Interviewer: The target is the antidote component of a bacterial toxin-antitoxin system, with this sequence: MTDWQDRISIDPNVCHGRPCIKGTRIWVSLIVDNLAEGISEQELLAAYPQLTIEDIRAALAYAAEMTRERIIPIPAKATGA

The binder is a nanobody that starts as: QVQLVESGGGLVQAGGSLRLSCAASESIIFFFSVGWFRQAPGPEREFVATIRMLRGRTYYRNSVKGRFTISRDNAKNTVYLQMNNMKPEDTAVYYCAATQTGRYDDPAAYVYWGQGTQVTVSS

The predicted pose of the binder on its target:
Amino acid sequence: MTDWQDRISIDPNVCHGRPCIKGTRIWVSLIVDNLAEGISEQELLAAYPQLTIEDIRAALAYAAEMTRERIIPIPAKATGA
Amino acid sequence: QVQLVESGGGLVQAGGSLRLSCAASESIIFFFSVGWFRQAPGPEREFVATIRMLRGRTYYRNSVKGRFTISRDNAKNTVYLQMNNMKPEDTAVYYCAATQTGRYDDPAAYVYWGQGTQVTVSS
């Protein structure tokens, strides 16, 4: 069992079946997307007191695993409207 | 269940102003983005404005930039769209939408939707 599997849940009754930090309603994607927007780990911990630094690292580990399992084509156009 | 409720729509004369509100049934900081889309007669919902909940960064459709302002009040779980210098082309049903992930301008990325509020701009 990998470290992230202890901290992430996938439950149809929680977060619409999307990956969440176990024991919370916080989506893994919320964590990863905010980090990609430039929000720091410290800012996330302040905004979401139910999170630990280990939870943030588990979200990143889950995302890293997804990149090993799947290749997503790059769209022809970036957003800009 | 998450619910979004729009209010503040109505009839306004060209050049006038309206302020739309979107009240959420849960804390809005748990969304990645909240935004406004609109649908005039035609098949597509058109991006209007989006705000990133934590960063506060805003994005606007070019045709509303400088006239519309999106903002939030975290204590009231509410997102606002201030619409100034309104034009007949702004006439549409305006929808509040929220998402936990994805692109700011793609309606397919938005998971939660309000029922919409009619905005009509008379010439």

Where do they meet?

Designer: On a patch of target helices and loops. Every structure and binding effect here comes from a computer model and its assessment of the interface, not from measurement. Numbering runs sequentially along each chain, without an antibody scheme.

In the binder's CDR1, the I29 backbone hydrogen-bonds to target Y48, and F32 rests on target D33, N34 and E37. In CDR2, R52 forms a salt bridge with target E37, L54 nestles among target N34, I39, A47 and Y48, and R55 reaches target E37 and I39. In CDR3, Q100 meets target W27 and S29, T101 and G102 hydrogen-bond to target D33, and Y112 lies against target H16.

Interviewer: Call the best binder so far the parent sequence. What does F30→I/R55→E do to it?

Designer: Computed binding goes down sharply, and the variant has no reliable pose. F30 only grazes target L30 in the parent, while R55 hydrogen-bonds to the target's E37 backbone and leans on its I39. Glutamate may be repelled by E37, but the changes cannot be separated.

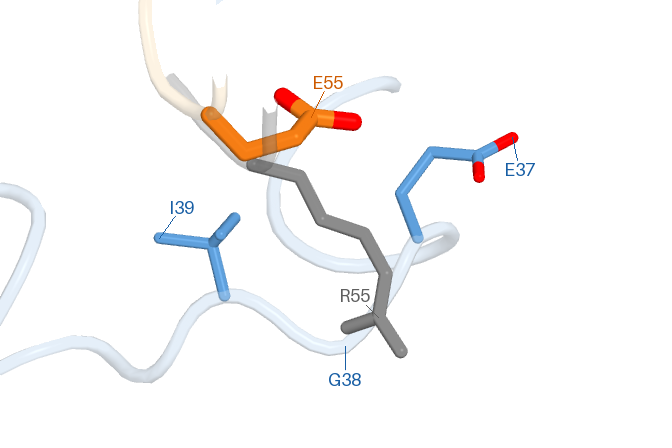
R55→E is shown near target E37 and I39, with the old side chain gray, the new one orange and target residues blue. These views use one predicted model apiece and draw its polar contacts as dashes; a bond that most other predictions lack is treated as absent in the text.

Interviewer: And F30→Y/R55→Y/Q100→L?

Designer: That is a far poorer predicted binder. It adds a hydroxyl at 30, removes the charge at 55 and replaces the polar glutamine lying on target W27. The model cannot place it with confidence, so no new contacts tell us why.

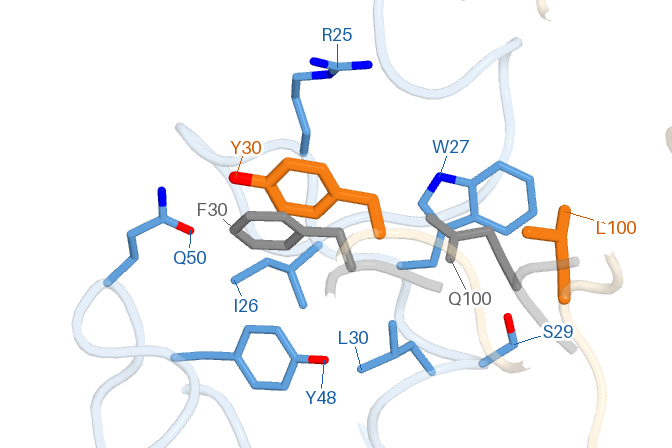
Q100→L and F30→Y appear with target R25, W27, S29 and Q50.

Interviewer: What about R55→G/R57→V?

Designer: Computed binding is essentially unchanged, so the parent sequence stays. Glycine gives up the hydrogen bond to the target's E37 backbone and hardly reaches its I39, while valine loses a faint contact with E37. Binder Q100 gains a bond to the target's W27 backbone. Neither arginine seems essential here.

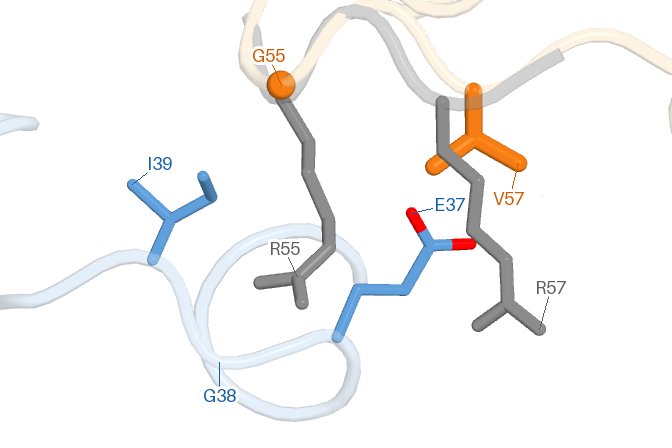
R55→G and R57→V are shown beside target E37, G38 and I39.

Interviewer: How does F31→W/T101→I fare?

Designer: It is a poorer predicted binder, with no dependable placement. Isoleucine lacks the hydroxyl that T101 offers target D33, and tryptophan enlarges a residue that only brushes target L30. Either could be responsible.

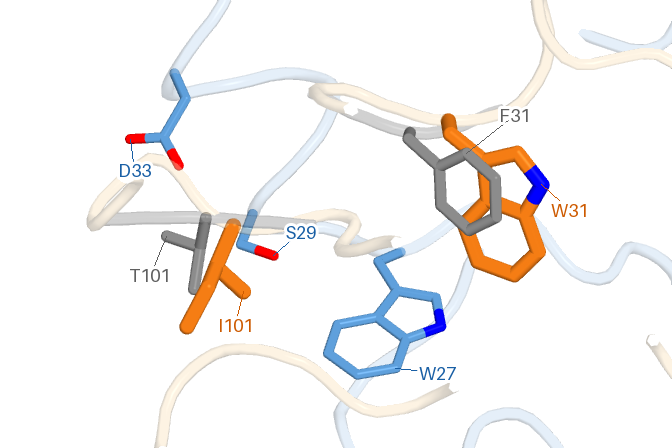
T101→I and F31→W appear with target W27, S29 and D33.

Interviewer: What happens with L54→W/Y104→F?

Designer: Computed binding goes down. Tryptophan keeps target I39, A47 and Y48, reaches E43 and hydrogen-bonds to Y48, but leaves N34. Binder position 104 has no persistent contact either way. I infer that leucine's fit matters more than added reach.

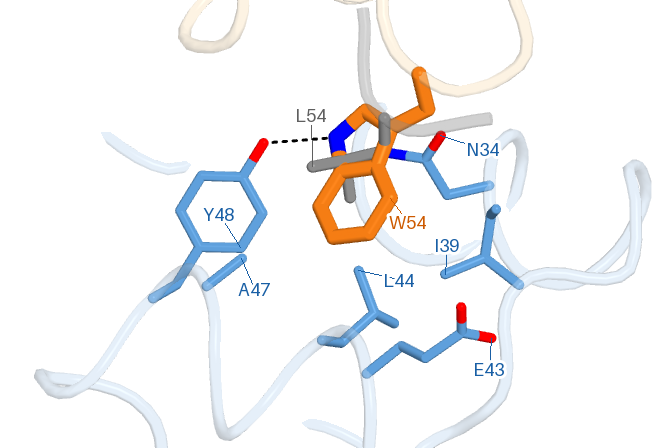
L54→W is shown among target N34, I39, E43, A47 and Y48.

Interviewer: And R55→P/Y59→Q?

Designer: This variant is a poorer predicted binder. Proline stays on target I39 without the bond to E37's backbone, and glutamine loses a light touch on E37. Binder F32 also leaves target E37, and binder L54 leaves target N34, so the loop may be sitting differently.

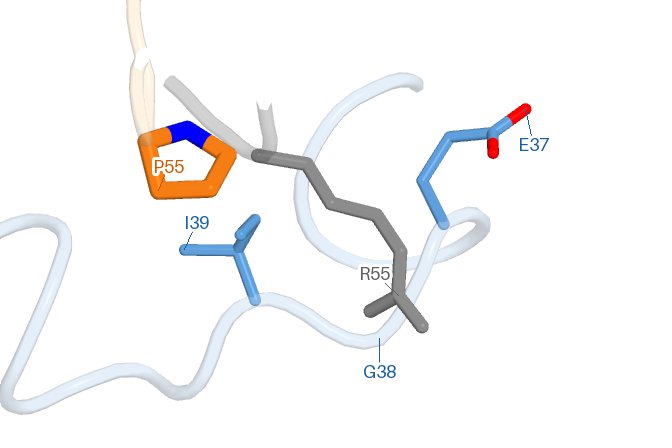
R55→P appears beside target E37, G38 and I39.

Interviewer: What of I29→Y/R55→Y?

Designer: Computed binding goes down, and the pose is uncertain. I29 bonds to target Y48 through its backbone, which tyrosine could also do in principle. A ring might fit badly there or in R55's place by target I39, but that is conjecture.

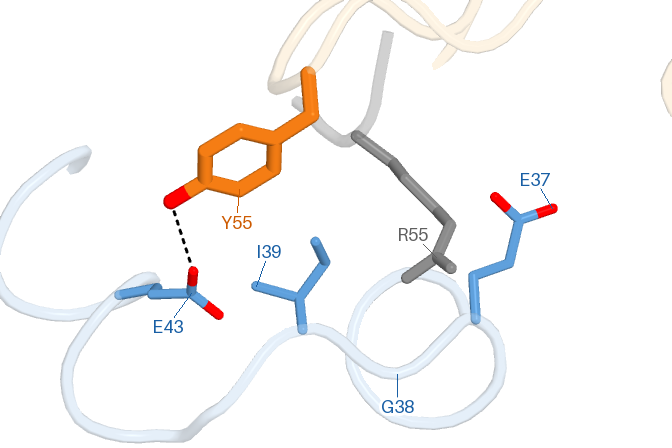
R55→Y is shown with target E37, I39 and E43.

Interviewer: Suppose the changes are L54→F/Q100→L.

Designer: Then we have a much poorer predicted binder, without a trustworthy pose. The changes affect separate patches, around target I39 and Y48 and at target W27. Both new side chains are hydrophobic, which apparently does not suffice, though their shares of the loss are unknown.

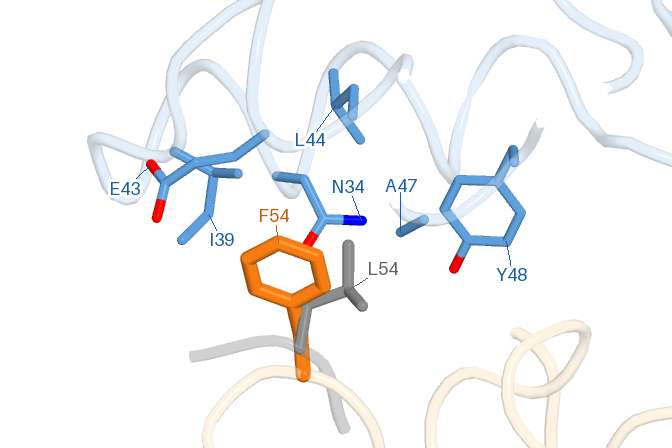
L54→F appears among target N34, I39, A47 and Y48.

Interviewer: How about R55→W/D105→F?

Designer: Computed binding goes down. Tryptophan lies on target I39 but loses the bond to E37's backbone, and binder L54 slips off target N34. Position 105 makes no lasting contact. The R55→G variant tolerates the same losses, so they alone do not explain this.

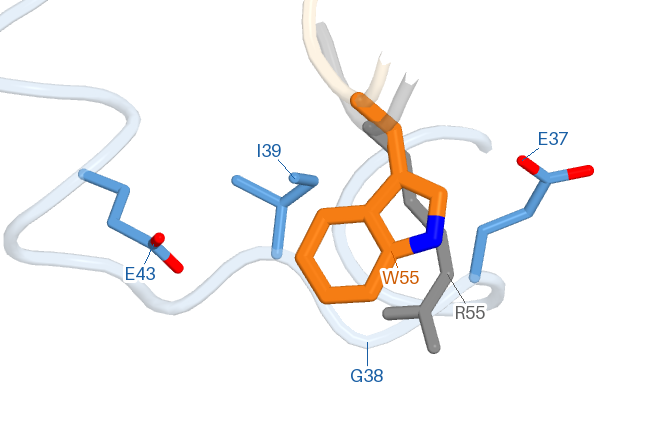
R55→W is shown near target E37, I39 and E43.

Interviewer: And L54→I/G102→L?

Designer: It is a poorer predicted binder. Isoleucine loses target N34, and leucine at 102 trades a backbone hydrogen bond to target D33 for contact with D33 and E37. Binder R52 stops packing against E37, though binder R55 gains a salt bridge to target E43. A greasy side chain may suit that acidic surface poorly.

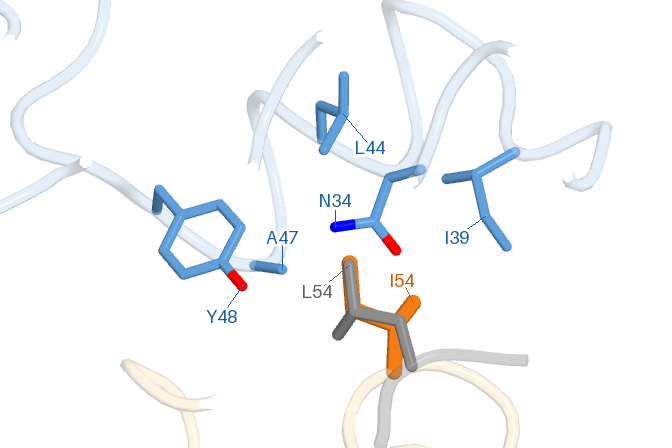
L54→I appears with target N34, I39, A47 and Y48.

Interviewer: What does I29→L/M53→I do?

Designer: Computed binding goes up, and this becomes the parent sequence. L29 keeps the backbone bond to target Y48, and position 53 has no regular target contact before or after. The contacts do not explain the gain; the changes might help shape the loops.

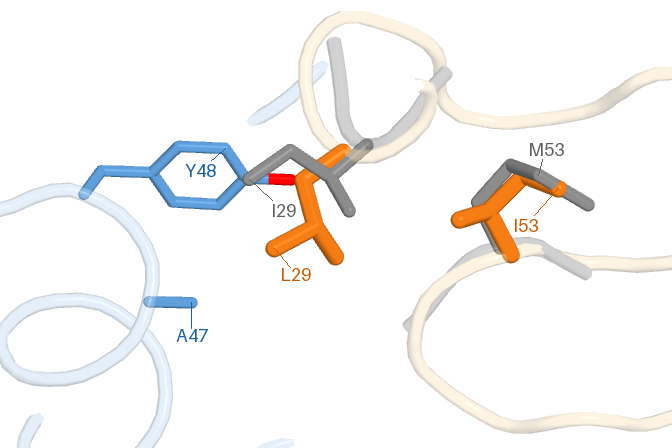
I29→L and M53→I are shown with target A47 and Y48.

Interviewer: On that parent, what about F30→Y/Y59→S?

Designer: Computed binding holds about level, and neither change is kept. Either ring at 30 now rests against target R25, while serine gives up only a marginal contact with target E37.

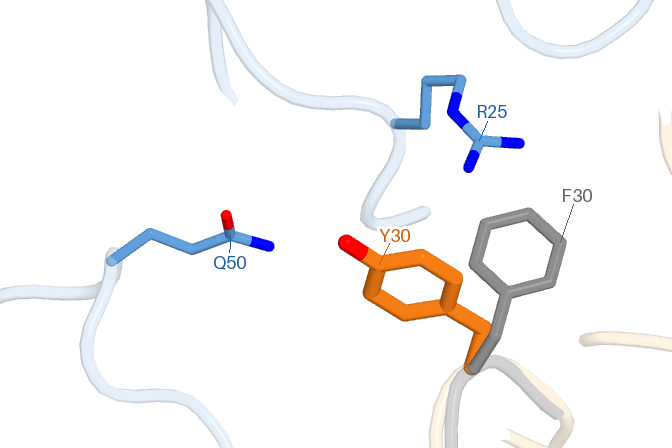
F30→Y appears beside target R25 and Q50.

Interviewer: And R55→G/Q100→N/V111→L?

Designer: It is a comparable predicted binder, so the parent stays. The shorter asparagine retains packing on target W27 and the backbone bond to S29, but loses glutamine's hydrogen bonds to target R25, W27 and L30. Glycine again drops the bond to target E37. L111 keeps target W27 and leaves H16, which binder Y112 picks up, perhaps in compensation.

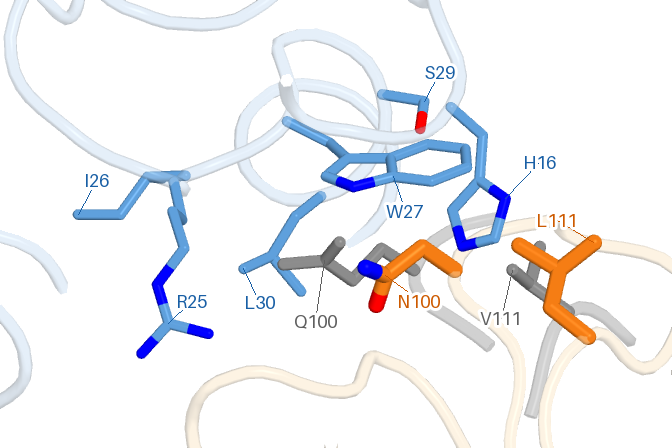
Q100→N and V111→L are shown with target H16, R25, W27 and S29.

Interviewer: What comes of F30→I/G102→L?

Designer: Computed binding goes down a long way. Isoleucine scarcely reaches target R25, where the ring rests in the parent. L102 again presses on target D33 and E37 without the backbone bond, and binder Q100 loses its hydrogen bond to target W27. Both changes appear in earlier losing variants, but neither is tested alone.

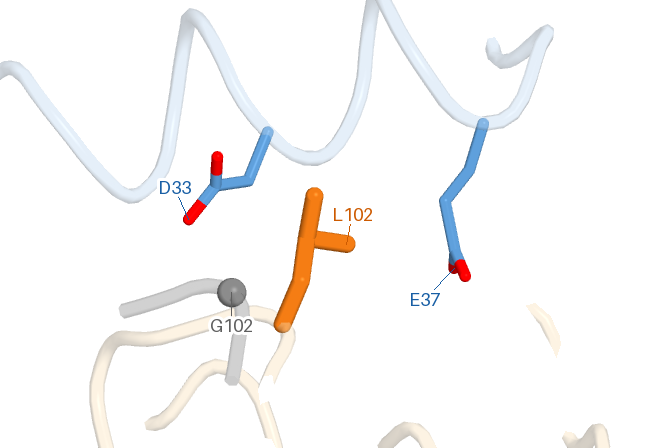
G102→L appears next to target D33 and E37.

Interviewer: How does Q100→L/D105→H compare?

Designer: It is a poorer predicted binder. Leucine keeps the packing on target W27 and the S29 bond, but sheds the other hydrogen bonds, while 105 still has no stable contact. The asparagine variant loses those bonds too and holds level, so polarity or shape at 100 may matter more than the bonds themselves.

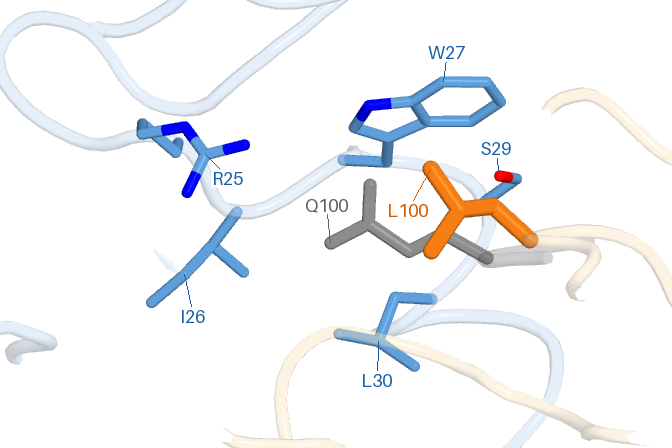
Q100→L is shown with target R25, W27, S29 and L30.

Interviewer: And F30→Y/R55→G/G102→T?

Designer: That is a better predicted binder, and all three changes enter the parent sequence. Y30 spans target R25 and I26, G55 just skims target I39, and T102 packs against target D33 in place of the backbone bond. Binder L29 settles onto target Y48 and binder Y112 bonds to target H16, although Q100 loses bonds to target W27 and S29. The first two changes each occur in level variants, which hints at threonine, smaller and more polar than leucine, without isolating it.

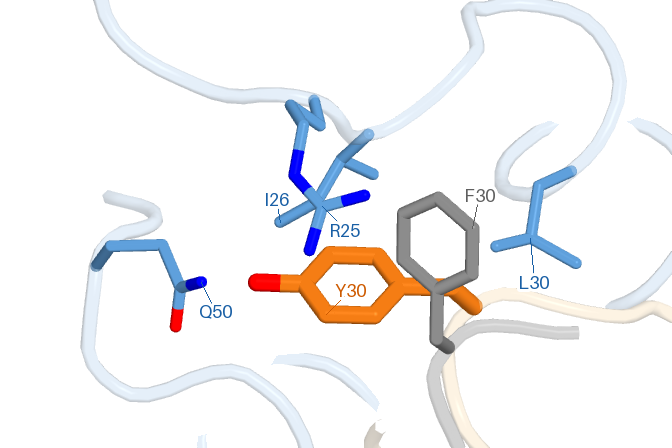
F30→Y appears with target R25, I26, L30 and Q50.

Interviewer: What about Y30→K/F31→D/G55→D?

Designer: Computed binding goes down steeply, and the pose shifts. K30 abandons target R25 and I26, perhaps repelled by the arginine. D31 finds target I26 and Q50, but D55 holds nothing, and binder L29 lets go of target Y48. Charges seem a poor substitute for these CDR1 rings.

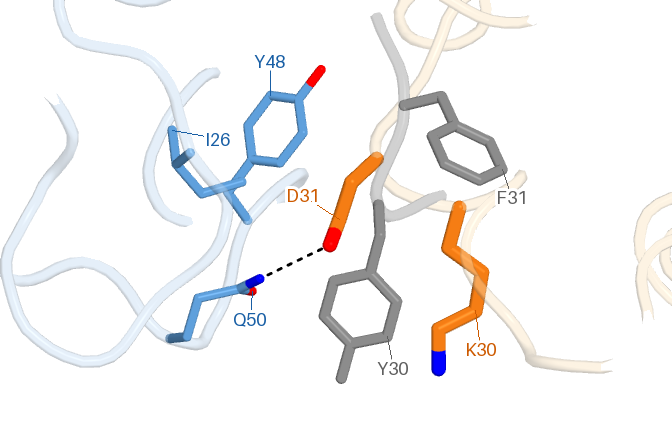
Y30→K and F31→D are shown near target I26, Y48 and Q50, with the old binder laid onto the new pose.

Interviewer: And R57→M/Y59→S?

Designer: This is a far poorer predicted binder. Both original residues only graze target E37; methionine still does, and serine does not. Binder Y112 loses its bond to target H16, while binder L54 gains target Y48. These small shifts hardly explain the drop, especially as Y59→S is tolerated in an earlier variant.

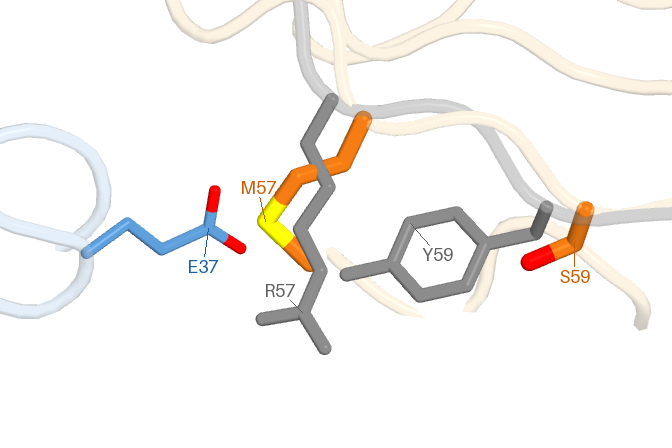
R57→M and Y59→S appear beside target E37.

Interviewer: What does T101→S/V111→L give?

Designer: Computed binding goes up, and both changes are kept. V111 has no consistent contact in this parent, whereas the longer leucine reaches target W27. Neither residue at 101 holds the target steadily. The new packing is a plausible cause, but V111→L also occurs in a level variant, so context or serine may contribute.

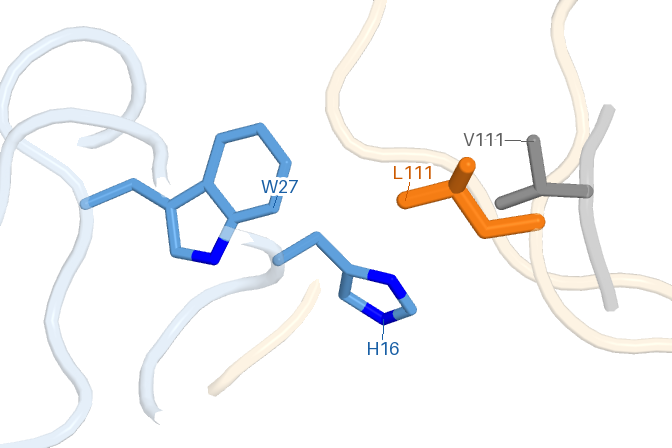
V111→L is shown with target H16 and W27.

Interviewer: Which design is best overall?

Designer: The one carrying I29→L/F30→Y/M53→I/R55→G/T101→S/G102→T/V111→L. It is a far better predicted binder than the start, with a confidently modelled interface. Its sequence is: QVQLVESGGGLVQAGGSLRLSCAASESILYFFSVGWFRQAPGPEREFVATIRILGGRTYYRNSVKGRFTISRDNAKNTVYLQMNNMKPEDTAVYYCAATQSTRYDDPAAYLYWGQGTQVTVSS

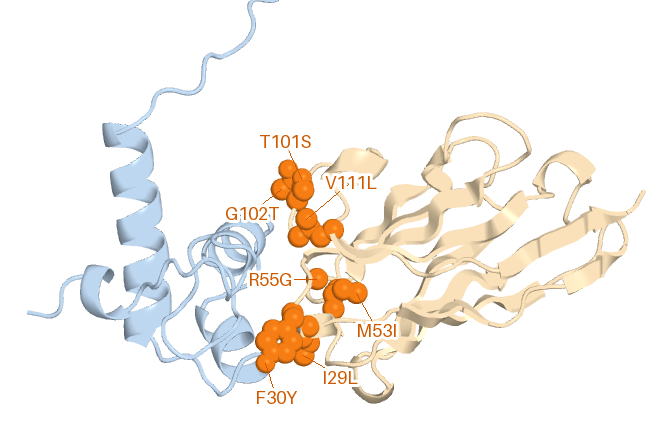
The whole final complex has the target in pale blue and the binder in pale orange, with side chains that differ from the start as orange spheres.

Interviewer: So what does this target want from a binder?

Designer: The predictions favor well-fitted nonpolar packing with matched charges alongside. In CDR1, that means leucine at 29 against target Y48, an aromatic ring at 30 over target R25 and I26, with tyrosine also bonding to Q50, and phenylalanine at 32 along the target helix from L30 to E37. Binder E26 pairs with target R25, and binder R52 with target E37, though positions 26, 32 and 52 are never varied.

They also favor leucine at 54 against target N34, I39 and A47, while 55 can do without a side chain. In CDR3, they favor an amide at 100 and leucine at 111 on target W27, a small residue such as threonine at 102 by target D33, and tyrosine at 112 on target H16.

They disfavor variants that remove the ring at 30, replace leucine at 54, put leucine at 100 or 102, place acids, aromatics or proline at 55, or change 57 and 59 together. Every variant combines changes, so each of these preferences remains an inference.